Designing an antibody Fv against a DUF2188 domain

How can an antibody grip a surface where a small nonpolar patch lies among charged side chains and exposed loop backbone? Covering polar groups strips away their water, a cost that new partners must repay. This site on a DUF2188 domain-containing protein from the FCB group poses that problem. All structures here are modeled, and all effects on binding are computed estimates that no experiment has tested.

Target sequence: MAKTKVHVIPSGDKWAVKKEGNIKASAVTDTQADAIKIAIPIAKQEKSSVVIHRPDGSIRDTDSYGDESKVKDTKH

Starting Fv: VH: QVQLVQSGAEVKKPGASVKVSCKAFGYADIEDAVHWVRQAPGQGLEWVGWIILIFDIANYAQKFQGRVTMTRDTSISTAYMELSRLRSDDTAVYYCARFSAYSAKGGGFAYWGQGTMVTVSS VL: DIQMTQSPSSVSASVGDRVTIACRASQSVGNGLNWYQQRPGKAPQLLIYAGSNLASGVPSRFSGSGSGTDFTLTINSLQPEDFATYYCQQTFGVHVTFGGGTKLEIK

Structure prediction before any mutation:
Amino acid sequence: MAKTKVHVIPSGDKWAVKKEGNIKASAVTDTQADAIKIAIPIAKQEKSSVVIHRPDGSIRDTDSYGDESKVKDTKH
Amino acid sequence: QVQLVQSGAEVKKPGASVKVSCKAFGYADIEDAVHWVRQAPGQGLEWVGWIILIFDIANYAQKFQGRVTMTRDTSISTAYMELSRLRSDDTAVYYCARFSAYSAKGGGFAYWGQGTMVTVSS
Amino acid sequence: DIQMTQSPSSVSASVGDRVTIACRASQSVGNGLNWYQQRPGKAPQLLIYAGSNLASGVPSRFSGSGSGTDFTLTINSLQPEDFATYYCQQTFGVHVTFGGGTKLEIK
């Protein structure tokens, strides 16, 4: 089954943390950085990715939190 | 490699609505945005808004708030733009556009539809 | 919204000339500035993205420079096929905006 990704997307002048398939945002923050901070633990719990969007809607980055080898290799 | 194909030209009366479609062929990343841009005859480019296809989440230019709705059908790789309460100054070519999927630096609109002429006349 | 002021609005030049088109943003857009060429009757075509990066298939006579608020598109050695209208675009802000365009006419 496909894992549920967590997106950080523009929402007016703010940023929304939104899980794929959910109607409501998990959080809304003033900055992208704060949204990313909230998104990471959700993606870790889901063993999925954080997809970070630019203000123009394009994808800036996709960071995986379900790849145990990738997480271990990068050493936080 | 993406090709965007738009629905055909439309003629509408003032007060009506129009819905333009934009179908993607080739790579179709539903996590990315589709943008809509219009151009009135003899005029410059005007951004209307964007929609992120996977969420049906859109962001509209202030000028179009309350009159534009962007939707999608991801099962057929198609984005839609609906403009309501049409006026004669909505006469324009409407384009859909997408970013290149391969640009790590971000980007501009690498892919454009052929345009849809919408004419609003009495 | 971020206003994009493009100058000149039109220019007439000869084949072989160097042409410079300016674009000014009302506030910093970092490197979030793109350039497009639009030939009559056609959709716009991306020339330059992220300030200075040449899009695929674009001839090397095109270059982009600048950052922040002041950006320049330069065409070195103008060719007949460069007869078109050129637009700058910022994608830094929450709302995308375009410059007013520069019509390039070949004398």
């Amino acid at each position: 089954m496909a894992k549920t990704k967590v997106h950080v997307i523009p929402s007016g002048d703010k940023w929304a943390v939104k899980k794929e398939g959910n109607i409501k945002a998990s959080a809304v923050t003033d900055t992208q950085a704060d949204a990313i901070k909230i998104a990471i633990p959700i993606a870790k719990q889901e063993k999925s990715s954080v997809v970070i969007h630019r203000p123009d809607g394009s994808i800036r980055d996709t960071d995986s939190y379900g790849d145990e080898s990738k997480v271990k290799d990068t050493k936080h | 490699q993406v090709q965007l194909v738009q629905s055909g030209a439309e003629v509408k009366k003032p007060g009506a609505s129009v819905k333009v479609s934009c179908k993607a062929f080739g790579y179709a990343d539903i996590e990315d945005a589709v943008h809509w841009v219009r151009q009135a005859p003899g005029q410059g480019l005007e951004w209307v808004g964007w929609i992120i296809l996977i969420f049906d989440i859109a962001n509209y230019a202030q000028k179009f708030q309350g009159r534009v709705t962007m939707t999608r059908d991801t099962s057929i790789s198609t984005a839609y733009m609906e403009l309501s309460r049409l006026r004669s100054d909505d006469t324009a070519v409407y384009y859909c556009a997408r970013f290149s999927a391969y640009s790590a630096k971000g980007g501009g609109f690498a892919y454009w539809g052929q345009g849809t002429m919408v004419t609003v006349s009495s | 919204d971020i206003q994009m002021t493009q100058s000149p609005s039109s220019v007439s030049a000869s084949v072989g000339d160097r042409v410079t088109i300016a674009c000014r943003a009302s506030q910093s857009v970092g490197n979030g500035l793109n350039w497009y060429q639009q030939r009559p009757g056609k959709a716009p075509q991306l020339l330059i993205y992220a300030g200075s990066n040449l899009a695929s298939g674009v001839p090397s006579r095109f270059s982009g420079s600048g950052s922040g608020t002041d950006f320049t598109l330069t065409i070195n050695s103008l060719q007949p096929e460069d007869f078109a209208t050129y637009y700058c675009q910022q994608t830094f802000g929450v709302h995308v905006t375009f410059g007013g365009g520069t019509k390039l006419e070949i004398k």

Numbering is sequential along each chain rather than following an antibody scheme. At the start, heavy-chain A33, H35, W50 and F99 and light-chain T91 meet the target loop from P55 to S58. Heavy-chain I52, F55 and I57 cover the target's strands around H7, I9 and K18. Each design edits the parent, meaning the best design so far.

1. What happens with heavy-chain D to Q at position 32, in CDR-H1, plus S to I at position 100, in CDR-H3? Result: the design underperforms in silico and is dropped. In the parent, D32 grazes target G57, S58 and I59, while S100 has no consistent contact. The variant cannot be placed reliably on the target, and neither edit can be blamed alone.

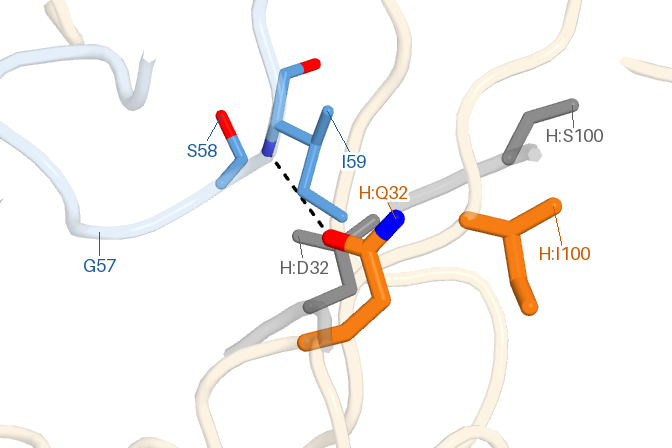
Heavy-chain D to Q at position 32 and S to I at position 100, with old side chains gray, new ones orange and target G57, S58 and I59 blue. These views use one predicted model apiece and draw its polar contacts as dashes; the text counts only contacts that most of the models share.

2. How does light-chain V to P at position 94, in CDR-L3, fare? Result: it ties with the parent in silico and is not kept. Valine brushes target G12, D13 and P55, and proline only P55. Heavy-chain D32 gains packing against target I59, and heavy-chain W50 a hydrogen bond to the target's D56 backbone, without evident benefit.

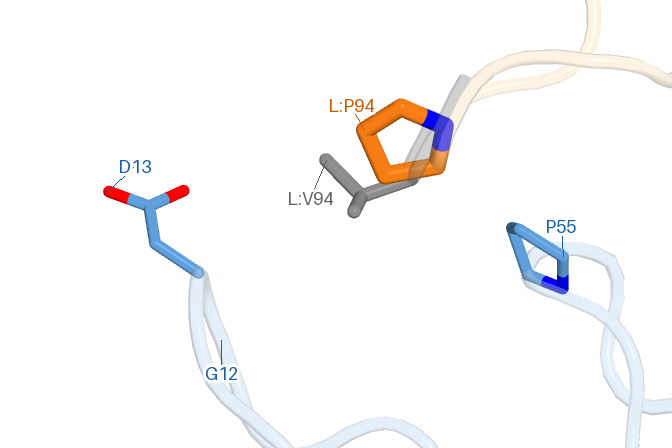
Light-chain V to P at position 94, with target G12, D13 and P55.

3. What follows from heavy-chain I to R at position 57, in CDR-H2? Result: arginine underperforms in silico, so the parent stays. Isoleucine rests against target I9 and K18, whereas the variant has no dependable bound model. A long, positive side chain may suit neither the nonpolar I9 nor the positive K18.

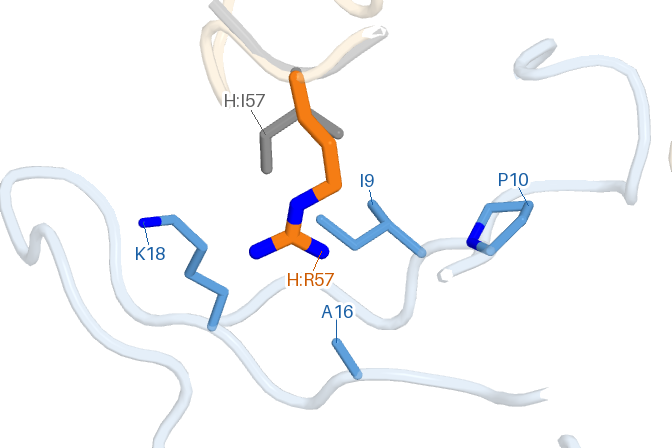
Heavy-chain I to R at position 57, overlaid on the parent's pose, with target I9, P10, A16 and K18.

4. What about heavy-chain I to T at position 57, together with A to R at position 104, in CDR-H3? Result: the pair outperforms the parent in silico, and both edits carry forward. T57 still packs against target I9 and adds a hydrogen bond to K18, plausibly because threonine offers both a methyl and a hydroxyl. Where A104 skims target R54, R104 hydrogen-bonds to it through its own backbone. Heavy-chain D32 also gains a hydrogen bond to the target's I59 backbone. The credit cannot be divided between the edits.

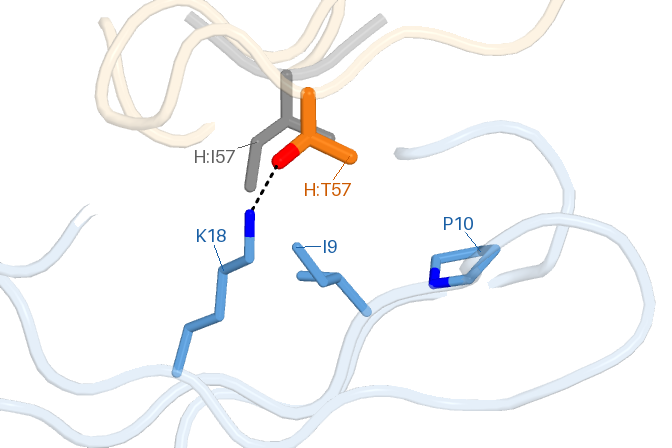
Heavy-chain I to T at position 57, with target I9, P10 and K18.

5. What does heavy-chain H to D at position 35, in CDR-H1, do? Result: it underperforms in silico by a wide margin and is discarded. Histidine lies against target D56 and hydrogen-bonds to its backbone. The variant's placement is uncertain, but aspartate probably falls short of that bond and brings negative charges together.

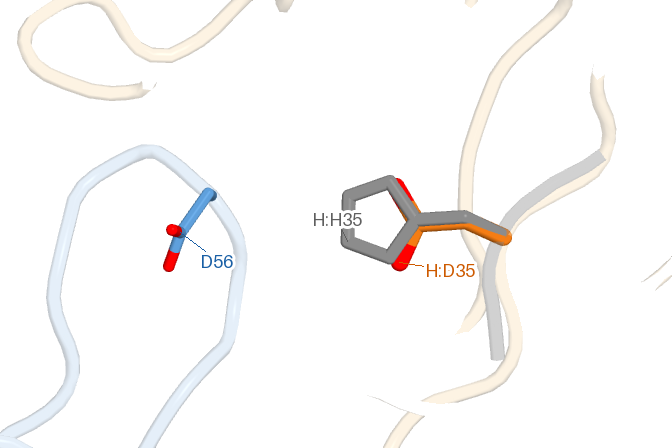
Heavy-chain H to D at position 35, overlaid on the parent's pose, with target D56.

6. How does CDR-H3 respond to heavy-chain F to P at position 99? Result: in silico, the design underperforms, and phenylalanine stays. Its ring packs against target D56 and S58, while proline scarcely reaches S58. Hydrogen bonds shift elsewhere, appearing at target D56 and S58 and vanishing at K18, R54 and P55. Lost packing and a constrained backbone could both contribute.

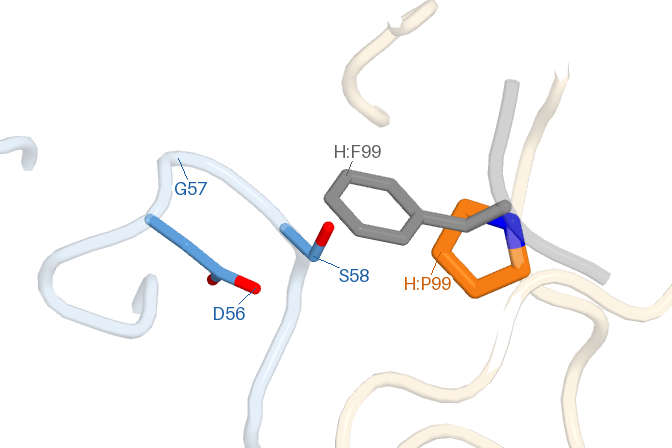
Heavy-chain F to P at position 99, with target D56, G57 and S58.

7. What comes of heavy-chain F to W at position 55, in CDR-H2, with G to Q at position 107, in CDR-H3? Result: the combination underperforms in silico and is set aside. Tryptophan retains target H7, K18 and E20, trades K19 for I9, and hydrogen-bonds to the N22 backbone. Q107 hydrogen-bonds to target R54, whereas glycine only grazes D56. Heavy-chain R104 loses its bond to target R54, and heavy-chain Y102 gains one to the target's R60 backbone. New contacts need not mean improvement, and these do not reveal which edit is costly.

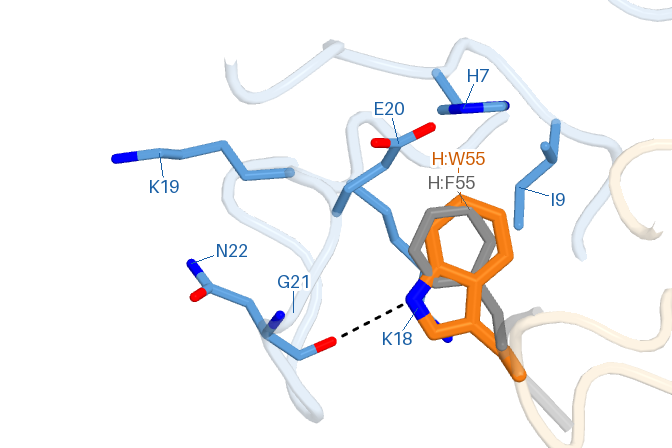
Heavy-chain F to W at position 55, with target H7, I9 and K18 through N22.

8. What if CDR-H2 takes heavy-chain I to T at position 52 and I to H at position 54? Result: this design greatly underperforms in silico, and neither edit is kept. The parent's I52 rests on target I9, and its I54 on target E20. No trustworthy complex emerges for the variant. Losing nonpolar surface at either position could be responsible.

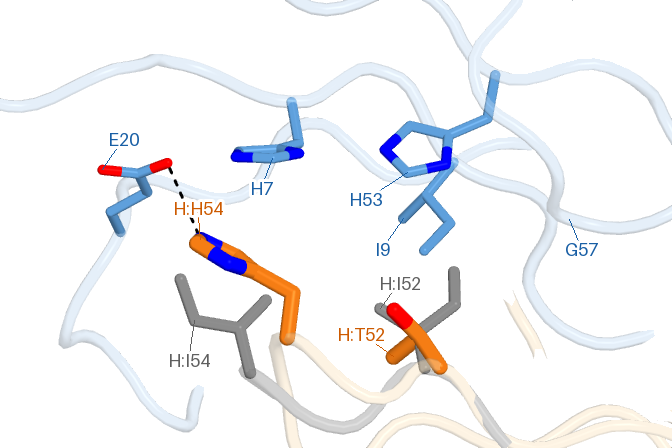
Heavy-chain I to T at position 52 and I to H at position 54, with target H7, I9, E20, H53 and G57.

9. And heavy-chain I to K at position 52, alone? Result: lysine underperforms heavily in silico, leaving the parent unchanged. Packing against target I9 gives way to an uncertain binding arrangement. This edit isolates the position and suggests that a flexible, charged side chain is a poor substitute for compact hydrocarbon here.

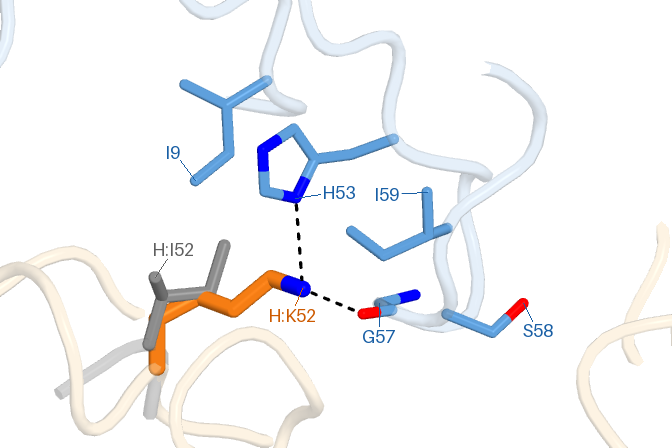
Heavy-chain I to K at position 52, with target I9, H53 and G57 through I59.

10. What is the effect of heavy-chain W to L at position 50, in CDR-H2? Result: the design underperforms severely in silico and is dropped. Tryptophan spans target P10, D56 and G57 and hydrogen-bonds to the P55 backbone. Leucine is smaller and has no side-chain donor, which may explain why the variant finds no clear placement.

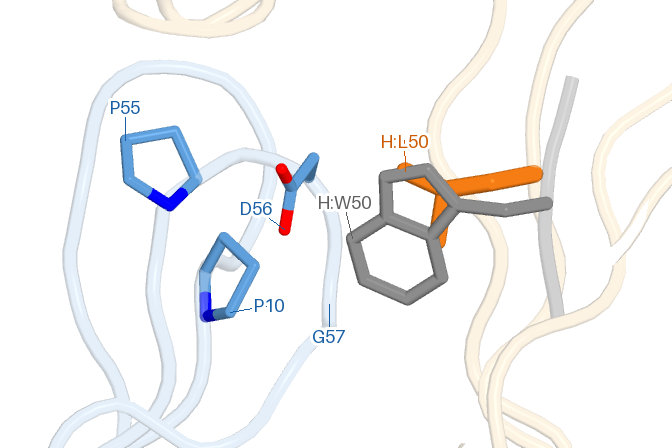
Heavy-chain W to L at position 50, with target P10, P55, D56 and G57.

11. Where does heavy-chain V to A at position 34, in CDR-H1, lead? Result: it outperforms in silico, giving a new parent. Neither residue makes lasting contact with the target. Heavy-chain I52 gains packing against target G57, while heavy-chain D32 loses its bond to the target's I59 backbone. The smaller side chain may let the loops settle differently, but the contacts offer no clear explanation.

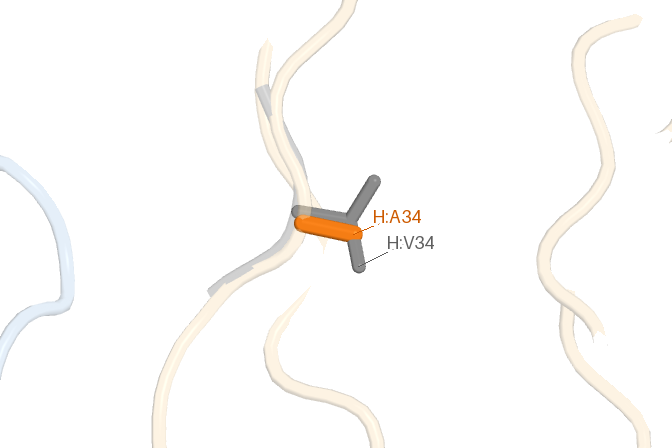
Heavy-chain V to A at position 34, with no target residue near enough to draw.

12. How does heavy-chain F to P at position 99 behave in this parent? Result: it underperforms in silico, now by a large margin, and is discarded. Proline packs against target S58 but gives up D56. Hydrogen bonds to target R54 and P55 disappear as others form to the D56 and I59 backbones. Both proline designs lose the ring's contact with D56, suggesting that it matters.

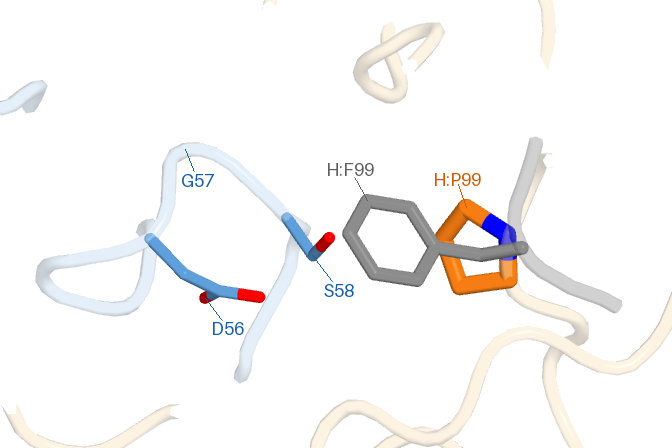
Heavy-chain F to P at position 99, beside target D56, G57 and S58.

13. What does heavy-chain D to Q at position 32 do by itself? Result: glutamine outperforms in silico and is carried forward. Aspartate packs against target I59, while the longer, neutral glutamine also reaches S58 and hydrogen-bonds to the I59 backbone. Heavy-chain A33 gains a backbone-to-backbone bond with target G57, though heavy-chain I52 loses packing against target H53 and G57. An amide, which can both donate and accept, seems suited to this exposed backbone. That casts suspicion on the position 100 edit in design 1, although the parent has also changed.

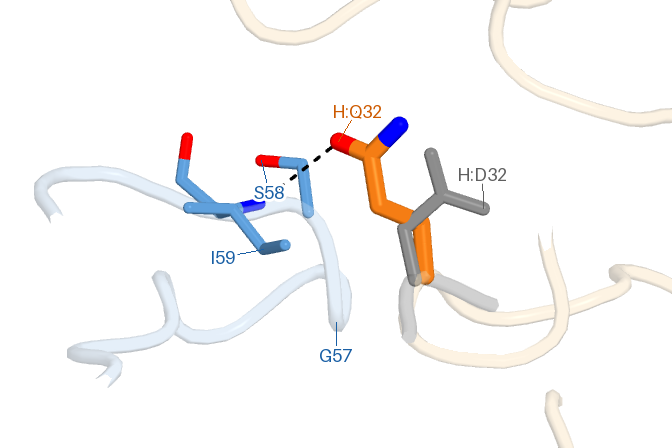
Heavy-chain D to Q at position 32, with target G57, S58 and I59.

14. What happens with heavy-chain G to Y at position 106, in CDR-H3? Result: tyrosine underperforms in silico, so glycine stays. Both only brush target R54, leaving the loss unexplained by contacts. The loop may need glycine's flexibility or small size.

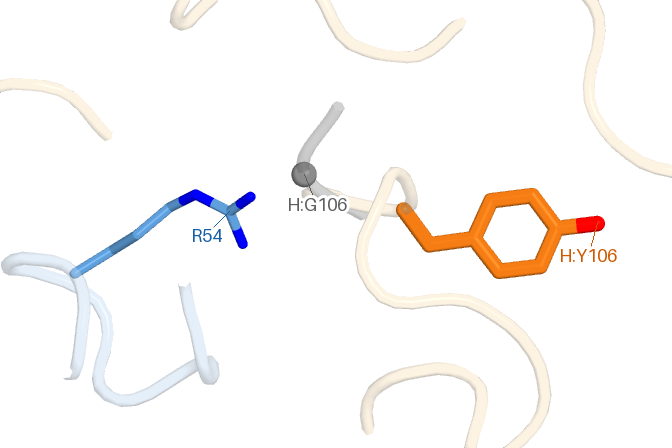
Heavy-chain G to Y at position 106, with target R54.

15. What follows from light-chain G to T at position 93, in CDR-L3? Result: the design is about level in silico, and the parent stands. Either residue just skims target P55. Heavy-chain I52 regains target H53, and heavy-chain N59 hydrogen-bonds to the target's P10 and G12 backbones, yet predicted binding hardly changes.

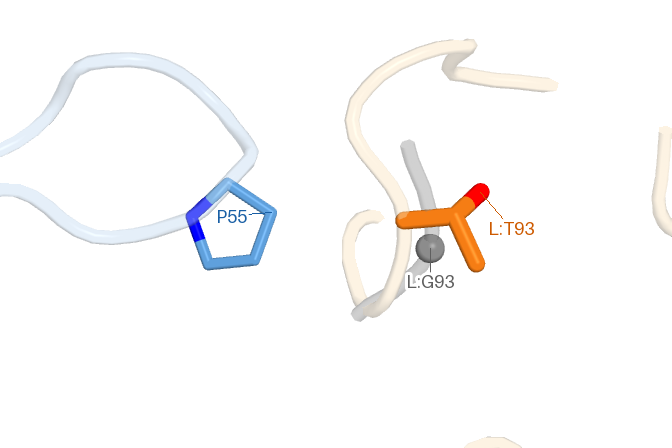
Light-chain G to T at position 93, with target P55.

16. How do light-chain A to H at position 55, in CDR-L2, and F to Y at position 92, in CDR-L3, fare together? Result: they roughly match the parent in silico and are not adopted. Before and after, position 55 has no regular target contact and position 92 only grazes target P55. Both are probably too peripheral for these edits to matter.

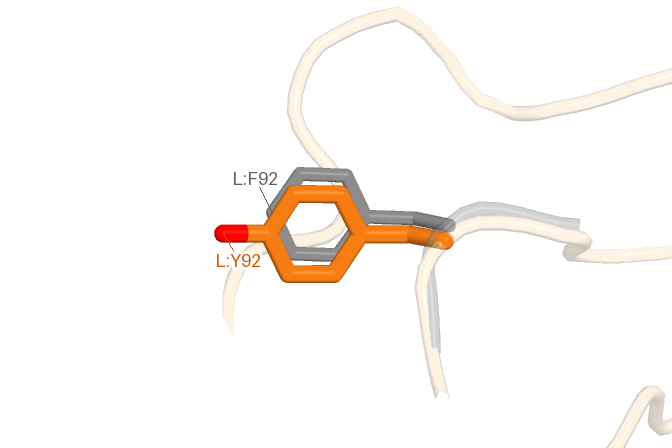
Light-chain F to Y at position 92, with no target residue near enough to draw.

The best overall is design 13, which far outperforms the starting Fv in silico and has a confidently predicted interface. It carries heavy-chain D to Q at position 32, V to A at position 34, I to T at position 57 and A to R at position 104.

Final Fv: VH: QVQLVQSGAEVKKPGASVKVSCKAFGYADIEQAAHWVRQAPGQGLEWVGWIILIFDTANYAQKFQGRVTMTRDTSISTAYMELSRLRSDDTAVYYCARFSAYSRKGGGFAYWGQGTMVTVSS VL: DIQMTQSPSSVSASVGDRVTIACRASQSVGNGLNWYQQRPGKAPQLLIYAGSNLASGVPSRFSGSGSGTDFTLTINSLQPEDFATYYCQQTFGVHVTFGGGTKLEIK

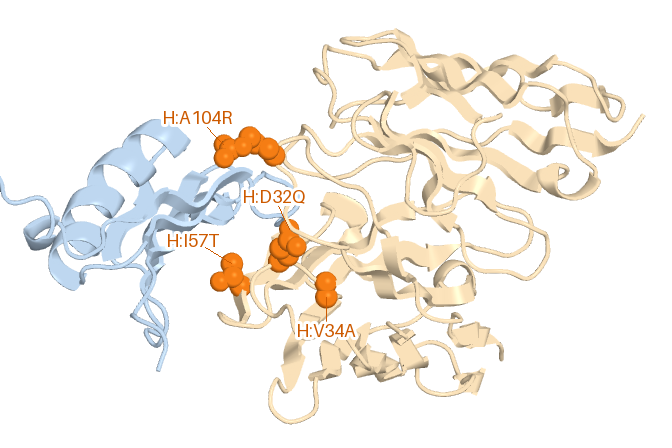
The final complex, with the target pale blue, the binder pale orange and side chains that differ from the start as orange spheres.

What does this target want? The predictions favor a heavy chain that holds the target's P55 to I59 loop with rings and backbone-directed hydrogen bonds: tryptophan at 50, histidine at 35, phenylalanine at 99 and glutamine at 32, with a small alanine at 34. Over the strands, they favor nonpolar heavy-chain I52, and retain I54 and F55, though those are tested only in paired edits. Heavy-chain T57 and R104 are favored together. In the final model, T57 meets target I9 and K18, and R104 forms a salt bridge with target D61.

The predictions argue against an acid at heavy-chain position 35, long positive side chains at 52 or 57, leucine at 50, proline at 99 and a bulky ring at 106. The light-chain edits tried make little difference. Overall, the models favor preserving the aromatic and nonpolar core while adding well-matched polar partners around it.